The target was a bacterial DUF5615 domain-containing protein: MTIKFQADNDLNQIIISAVKRRDAAMDFQTAYASGLHGLSDPEVLAIAARDGCILVTHDLKTMPVHFARFLAEQTSSGVILVPQRLSIGEIVDGLSLIWRASSAEKWQNRIAPLPL

The starting antibody Fv, with heavy (HC) and light (LC) chains each numbered sequentially: VH: EVQLVESGPALVKPTQTLTLTCSFSGFSLSTDGSELSWIRQPPGKALEWLALIEYYDGEDYITYSSSLKTRLTISKDTSKSQVVLTMTNMDPVDTATYYCARLPPRGSSDASGFELWGRGTLVTVSS VL: QPVLTQPPSASGTPGQRVTISCSGSSSKFERWVLSWYQQVPGTAPKLLIYGDNERPSGVPDRFSGSKSATSASLAISGLQSEDEADYYCAANVNRGNEEAVFGGGTKLTVL

Folding the sequences together gives this model.
């Protein structure tokens, strides 16, 4: 069960490009391609869960509350929180480690910040 | 010495397209994490961020102000050490001093701010 | 909503301590990292504070920044006549897909 990532609207597009250059087989959906423009956090969580994706977001403050509410009624494939101040290299290392060293089952109903 | 210098027309007419150039020296926009932003300030009013161009691993990445994105285009000419901002359909409310500004190169720093600014160029939009 | 609110003006006399506030929505504001800029009329802005409370080289230590979950403050101790300027807070001055945003500015008058 391979990991799939879903970028939130606020995720720096450089991150997606950089991780895919390191690991070309990685499935990382962009917010634009998934139609996330203008959607609320609960709606974004629902789409990521429907698609079996770990949501990757810069929203460290509000997403944990929305995630807890979401889990009261639904299952999530997980959320990775990315602090805005991390370097591109630190983020790429963290996401690549998750992809190479874990499985989708580990992240079900979990939320965690980088760095791990 | 690191420098940023804005240039462009001092006067444009309503509906015309504005083209501004930021000439940079003393650093490269082809080093990973390097970036440059455009910011404007109407006379007597607050600063407003417009656009960002950032380089990483062979590609340029661009972000626009959401309220202005349909009117803005940013591009880079590394052979001339220039960044160009184009803004379409100018209106008198777009009268402002336009600045280019730079954040520190992306790295291990936990925080950033616009540490380097050009002196700005005033653009007046009037018939 | 990433709107940053500052008082439009502030004042003090030389030697006093003055604070300038910056606030936004409590849920998004807490995660933001703030920077502060000084702008003397007719000149470009100058970075005073980054990372909520860090000073760049060359900024006097009488300028300090602080931040809570719901607000941020710039404090100026030992107020001097040269401190008369406009002061802006800013957030999202990072390289993400989110837009940078500036507060409305505070005009500081030194009496």
């Amino acid at each position: 069960m391979t990991i799939k990532f879903q970028a939130d609207n606020d995720l720096n597009q450089i991150i997606i490009s950089a991780v895919k250059r390191r690991d070309a087989a990685m499935d990382f959906q962009t917010a634009y391609a998934s139609g996330l423009h203008g959607l609320s956090d609960p709606e974004v969580l629902a789409i990521a869960a429907r698609d079996g994706c770990i949501l990757v977001t810069h929203d460290l403050k509000t997403m944990p509350v929305h995630f807890a509410r979401f889990l009261a009624e639904q299952t999530s494939s997980g959320v990775i929180l990315v602090p805005q101040r991390l370097s591109i290299g630190e983020i790429v290392d963290g996401l690549s480690l998750i992809w190479r060293a874990s499985s989708a089952e580990k992240w079900q109903n979990r939320i965690a910040p980088l760095p791990l | 010495e690191v420098q940023l210098v804005e240039s462009g027309p001092a006067l444009v007419k309503p509906t015309q397209t504005l083209t501004l150039t930021c000439s940079f020296s003393g650093f490269s926009l082809s080093t990973d994490g390097s970036e440059l932003s455009w910011i404007r300030q109407p006379p007597g009013k607050a600063l407003e961020w417009l656009a960002l161009i950032e380089y990483y691993d062979g590609e340029d990445y661009i972000t626009y102000s959401s309220s202005l994105k349909t009117r803005l285009t940013i591009s880079k000419d590394t052979s001339k050490s220039q960044v160009v901002l184009t803004m379409t359909n100018m209106d008198p409310v777009d009268t402002a001093t336009y600045y280019c500004a730079r954040l520190p190169p992306r790295g291990s720093s936990d925080a950033s701010g616009f540490e380097l600014w050009g002196r700005g160029t005033l653009v007046t939009v009037s018939s | 909503q990433p709107v940053l609110t500052q008082p439009p003006s502030a004042s003090g006399t030389p030697g006093q301590r003055v604070t300038i506030s910056c606030s936004g929505s409590s849920s998004k504001f807490e995660r933001w990292v703030l920077s502060w800029y000084q702008q003397v009329p007719g000149t470009a802005p100058k970075l005073l504070i980054y990372g909520d409370n860090e000073r760049p080289s060359g900024v006097p230590d009488r300028f300090s920044g602080s931040k809570s979950a719901t607000s941020a403050s710039l404090a100026i101790s030992g107020l001097q006549s040269e401190d008369e300027a406009d002061y802006y807070c800013a957030a999202n001055v990072n390289r993400g897909n989110e837009e940078a945003v500036f507060g409305g500015g505070t005009k500081l008058t030194v009496l």

All structures and outcomes here came from computed predictions, not from measurements.

## Variant 1: HC E59N and LC N94R

These swaps sat in CDR-H2 and CDR-L3, respectively. The starting Fv could not be placed reliably on the target, so neither old residue had known contacts. In silico, the pair raised affinity for the target, and this variant became the reference, the design on which further swaps were made.

LC R94 lay against target Q84, while HC N59 only grazed target R21. The longer LC side chain may have supplied a foothold, but neither swap was tested alone.

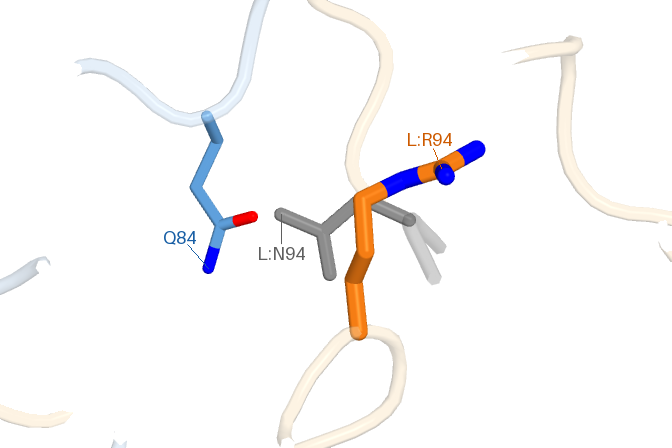
LC N94R beside target Q84, with the old side chain in gray, the new one in orange and the target in blue. Throughout, dashed lines are the polar contacts of just the one model drawn; only those that persist from model to model count as bonds in the text.

## Variant 2: HC N59E and LC V33W

One swap restored glutamate at HC 59, where asparagine had grazed target R21. The other enlarged framework residue LC V33, which had hardly reached target K61. The predicted effect on the binder's hold: tighter. Both swaps entered the reference.

HC E59 stayed marginal, but LC W33 rested against target K61, plausibly because a broad indole can cover lysine's aliphatic stem. Elsewhere, HC D57 gained packing and a backbone hydrogen bond with target R21, and HC D110 formed a salt bridge with target R85. The contacts pointed toward the tryptophan without isolating it.

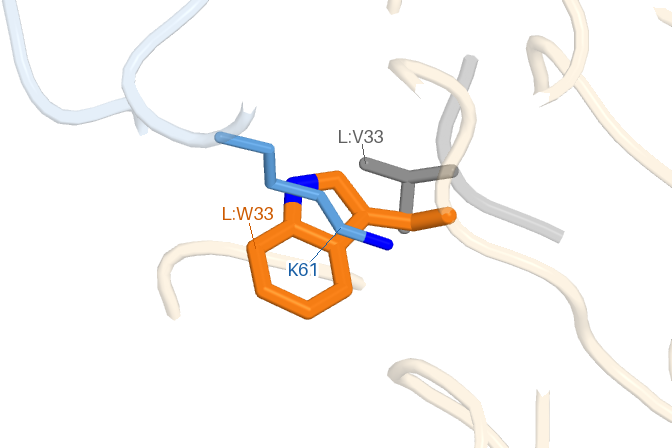
LC V33W beside target K61.

## Variant 3: HC Y56R and HC D110E

In CDR-H2, HC Y56 had covered target I14, A18 and I88. In CDR-H3, HC D110 had held target R85 through packing, a salt bridge and a hydrogen bond to its backbone. Per the model, the pair probably lowered affinity, and it was dropped.

The pose shifted. HC R56 hydrogen-bonded to the backbone of target Q84 and L86, and HC E110 engaged target Q84 instead of R85. LC S27 and E30 found new contacts, but HC E54 lost its packing with target I14, and HC D57 loosened from target R21. Uncovering the hydrophobic patch was one possible cost.

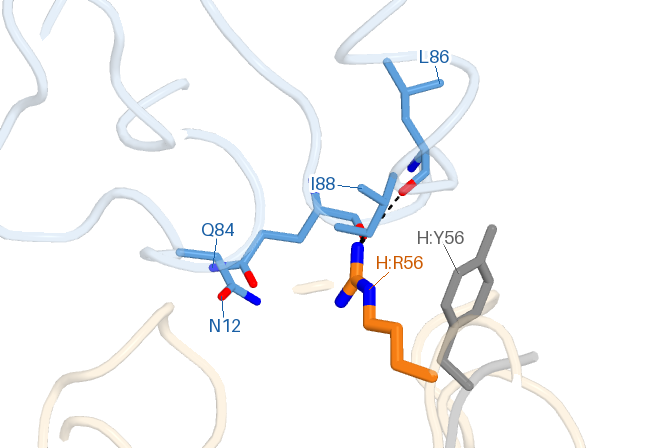
HC Y56R near target Q84, L86 and I88, with the old binder laid onto the new pose.

## Variant 4: HC Y56W and LC R31Y

HC Y56 had sat on the helical patch of target I14, A18 and I88. LC R31, in CDR-L1, had formed salt bridges with target D8, D41 and D59 and leaned on D59 and T62. For this variant, predicted binding deteriorated sharply, and the reference stood.

No reliable pose emerged. Tyrosine could not supply the positive charge that suits an aspartate cluster, and tryptophan may have been too bulky for the patch. Either could have been responsible.

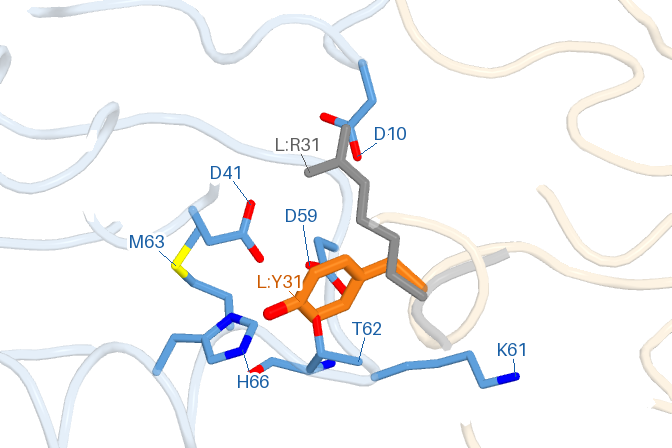
LC R31Y near target D10, D41, D59 and T62, with the variant laid onto the earlier pose.

## Variant 5: LC R31K and LC W33V

LC R31 had bridged the target's aspartates, and LC W33 had covered target K61. There was reason to expect weaker binding from these swaps, so neither was kept.

LC K31 retained salt bridges to target D41 and D59 but lost D8 and T62, and LC V33 scarcely reached target K61. HC contacts with target R21 and R85 also thinned. Lysine probably could not span the cluster as arginine's guanidinium did, though removing the indole confounded that reading.

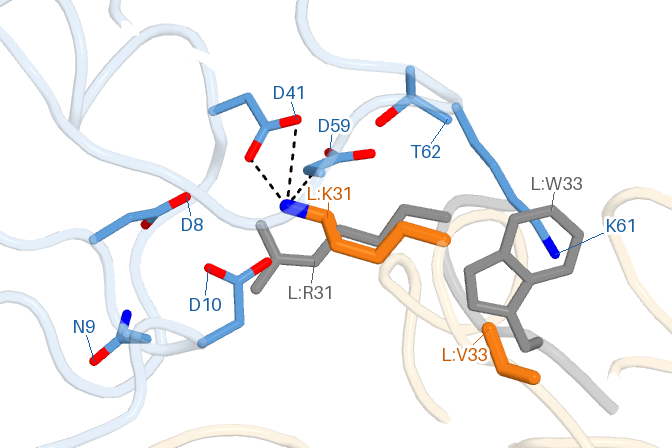
LC R31K and LC W33V with target D8, D41, D59, K61 and T62.

## Variant 6: HC Y56R

This time the tyrosine over target I14, A18 and I88 was replaced alone. In silico, HC Y56R lowered affinity greatly, and it was discarded.

The arginine touched target I88 and hydrogen-bonded to the L86 backbone, but left I14 and A18. HC E54 and D57 again lost contacts with target I14 and R21, respectively. A flexible, charged side chain apparently made a poor cover for this nonpolar surface. Variant 3 had suffered less, so HC D110E may have softened the damage there.

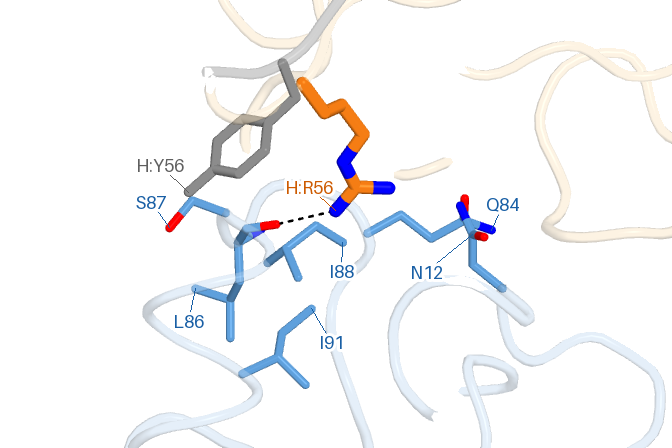
HC Y56R near target L86, S87 and I88, with the old binder laid onto the new pose.

## Variant 7: HC S109D

The change was in CDR-H3, where HC S109 had only brushed target Q84 and R85. Its modelled effect on the binder's hold: looser. The serine stayed.

Despite the nearby target R85, HC D109 made no lasting contact. HC D110 traded packing against target R85 for P83, and HC D57 lost contacts with target R21. Adjacent carboxylates may have repelled each other and unsettled the loop.

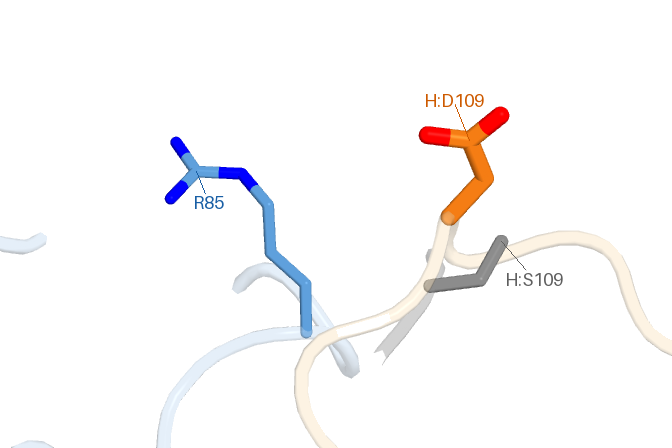
HC S109D beside target R85.

## Variant 8: LC E30L

LC E30, in CDR-L1, had rested against target T62. Per the model, leucine there probably lowered affinity, so the reference was unchanged.

LC L30 kept that contact and added a backbone hydrogen bond to target K61, while LC K28 reached target S40. However, packing was lost between HC D57 and target R21, and between LC R94 and target Q84. The local contacts did not explain the decline.

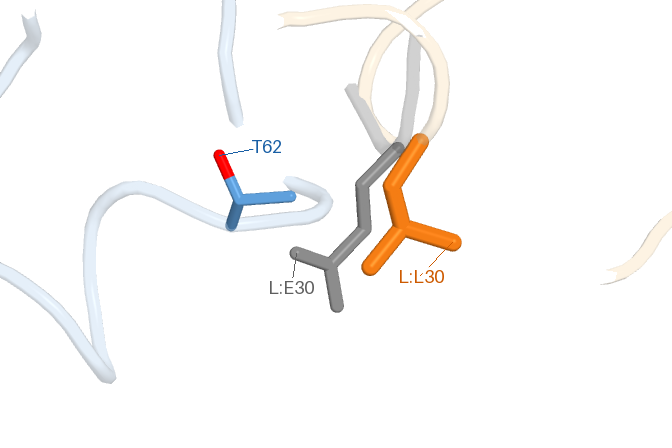
LC E30L beside target T62.

## Variant 9: HC E59Y and HC G107N

HC E59 had only skimmed target R21, whereas HC G107, in CDR-H3, had shared a main-chain hydrogen bond with target R85. For this variant, modelled binding deteriorated, and neither swap was carried forward.

HC Y59 settled against target R21, but HC D57 lost its salt bridge, hydrogen bond and packing there. HC N107 lacked the main-chain bond and merely brushed target R85 and S87. The tyrosine may have displaced a better partner, or the loop may have needed glycine's flexibility.

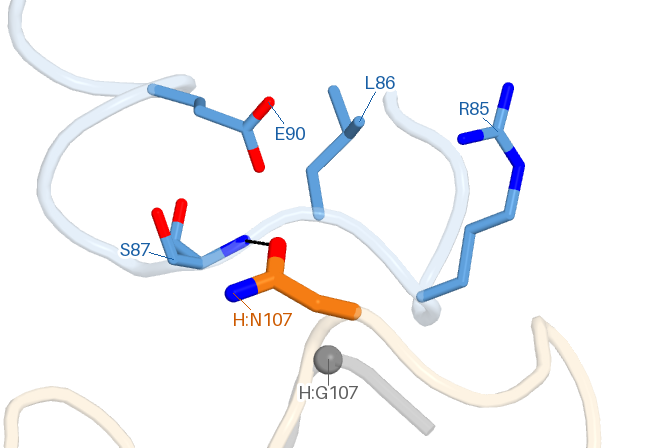
HC G107N near target R85, L86, S87 and E90.

## Variant 10: HC E54Y and HC G107N

HC E54, in CDR-H2, had lain against target I14, and HC G107 had bonded to the target R85 backbone. There was reason to expect much weaker binding with both replaced, and the reference stood.

The variant could not be placed with confidence. Since HC G107N had been compatible with a pose in variant 9, crowding by HC Y54 was a reasonable suspicion, though unproven.

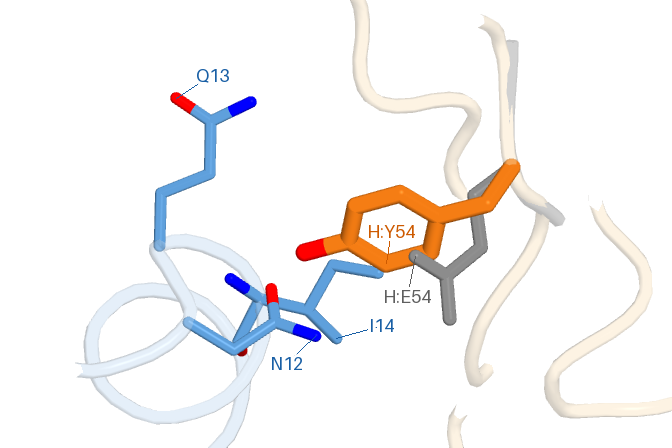
HC E54Y near target N12, Q13 and I14, with the variant laid onto the earlier pose.

## Variant 11: LC R94Y

LC R94, the CDR-L3 residue introduced in variant 1, had leaned on target Q84. In silico, tyrosine there raised affinity greatly, and this variant became the reference.

LC Y94 also lay against target Q84. Nearby, LC N97 gained packing and a main-chain hydrogen bond with target D10, although HC D57 and D110 lost packing with target R21 and R85, respectively. The rigid, neutral ring may have seated CDR-L3 better than arginine had, letting another part of the loop engage.

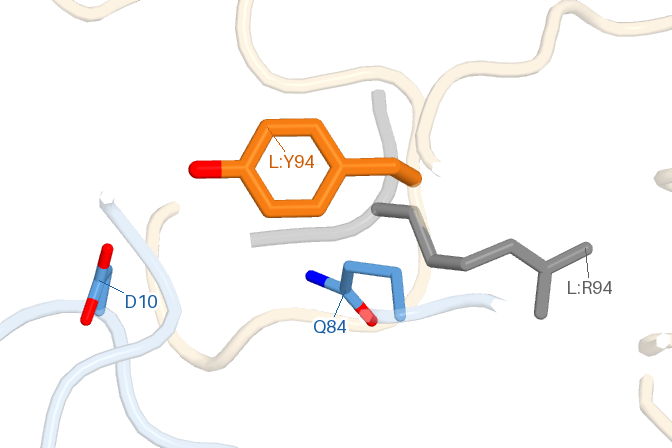
LC R94Y with target D10 and Q84.

## Variant 12: HC D57N and LC D52E

HC D57, in CDR-H2, had held target R21 by a salt bridge and a backbone hydrogen bond. LC D52, in CDR-L2, had paired with target K61. The predicted effect of changing both: a much looser hold. Neither swap was kept.

HC N57 preserved the hydrogen bond but lost the salt bridge, whereas LC E52 still paired with target K61. HC R106 also lost contacts with target Q84 and I88, and HC D110 lost its salt bridge to target R85. The missing charge was the likelier cause, but the longer glutamate could also have nudged the interface.

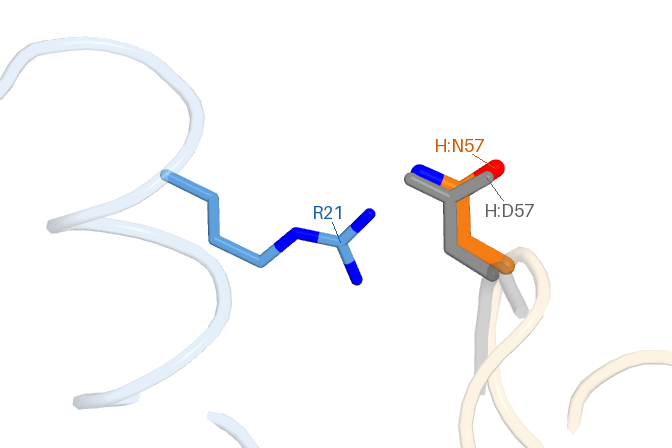
HC D57N beside target R21.

## Variant 13: HC D57Y

Here only HC D57, the salt-bridge partner of target R21, was replaced. Per the model, tyrosine probably lowered affinity by a wide margin, so the aspartate stayed.

There was no dependable pose to inspect. Together with variant 12, this suggested that the position needed a negative charge, although the ring's bulk may have contributed.

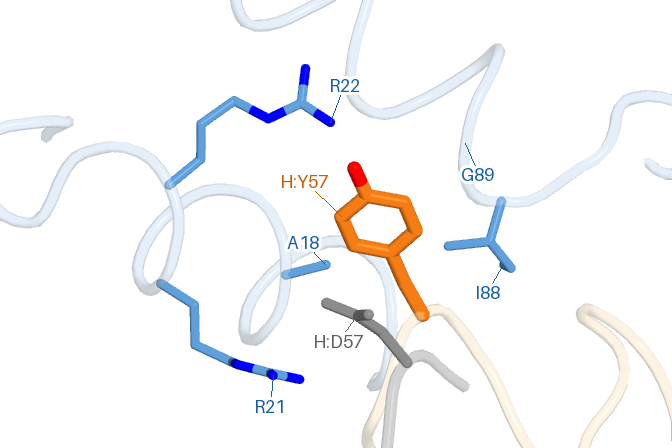
HC D57Y near target A18, R21 and R22, with the variant laid onto the earlier pose.

## Variant 14: LC N97R

LC N97, in CDR-L3, had nestled against target D10, with their backbones hydrogen-bonded. For the arginine variant, predicted binding deteriorated severely, and the swap was dropped.

LC R97 made only glancing contact with target N9, D10, L11 and Q13. Framework residues HC I62 and T63 also lost their hydrogen bonds to target Q13. Although its charge complemented target D10, arginine was probably too large to allow the close backbone approach.

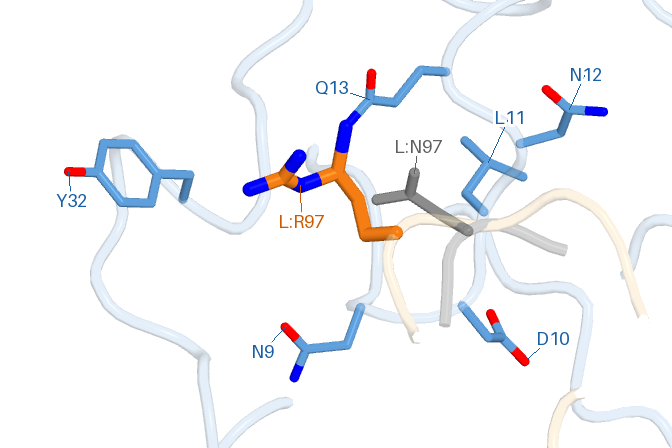
LC N97R near target N9, D10, L11 and Q13.

## Variant 15: HC R106D and LC Y94S

HC R106, in CDR-H3, had hydrogen-bonded to the backbone of target Q84 and L86 and lain along I88. LC Y94 had covered target Q84. There was reason to expect weaker binding from this pair, and the reference was retained.

HC D106 had no stable contact, LC S94 hardly reached target Q84, and LC R31 lost packing with target D10. Both new side chains were probably too short, and aspartate cannot donate hydrogen bonds to backbone carbonyls as arginine does. Their separate costs remained unknown.

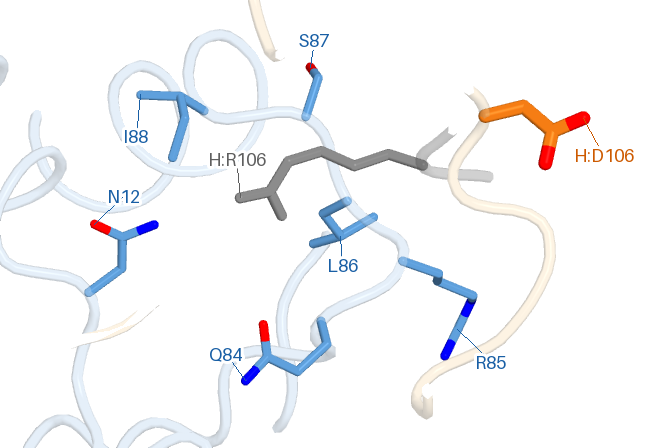
HC R106D near target Q84, R85, L86 and I88.

## The resulting design and what the target favored

The best design was variant 11, predicted to bind far better than the start and with a confidently modelled interface. It differed only by LC V33W and LC N94Y: VH: EVQLVESGPALVKPTQTLTLTCSFSGFSLSTDGSELSWIRQPPGKALEWLALIEYYDGEDYITYSSSLKTRLTISKDTSKSQVVLTMTNMDPVDTATYYCARLPPRGSSDASGFELWGRGTLVTVSS VL: QPVLTQPPSASGTPGQRVTISCSGSSSKFERWWLSWYQQVPGTAPKLLIYGDNERPSGVPDRFSGSKSATSASLAISGLQSEDEADYYCAANVYRGNEEAVFGGGTKLTVL

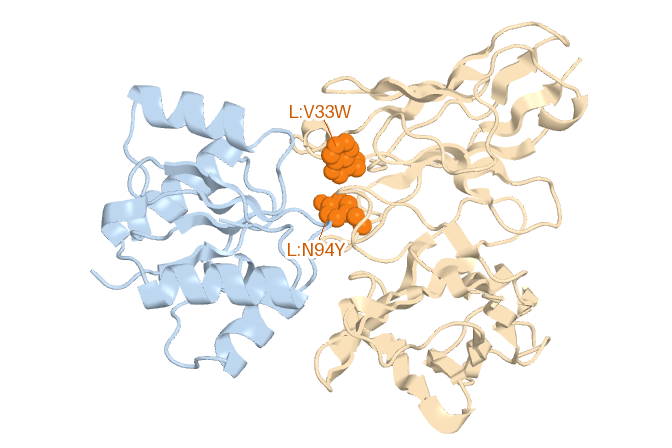
The whole final complex, with the target in pale blue, the binder in pale orange and the side chains from LC V33W and LC N94Y as orange spheres.

The predictions favored precisely placed charges: arginine at LC 31 among target D8, D10, D41 and D59, and aspartates at HC 57, HC 110 and LC 52 facing target R21, R85 and K61, respectively. They also favored aromatic cover, with HC Y56 on target I14, A18 and I88, LC Y94 on target Q84, and LC W33 on target K61. The target's exposed loop backbone appeared to suit small residues where the main chains met, at HC G107 and LC N97, and a long hydrogen-bond donor at HC R106. Single swaps supported HC Y56, HC D57, LC Y94 and LC N97 most directly, while the rest relied on contacts and paired swaps.

The predictions argued against arginine on the hydrophobic patch, removing the charge opposite target R21, and bulk where the backbones met. They also disfavored leucine at LC 30, and new charges at HC 109 or LC 97, where an opposite charge nearby on the target was not enough to produce a salt bridge.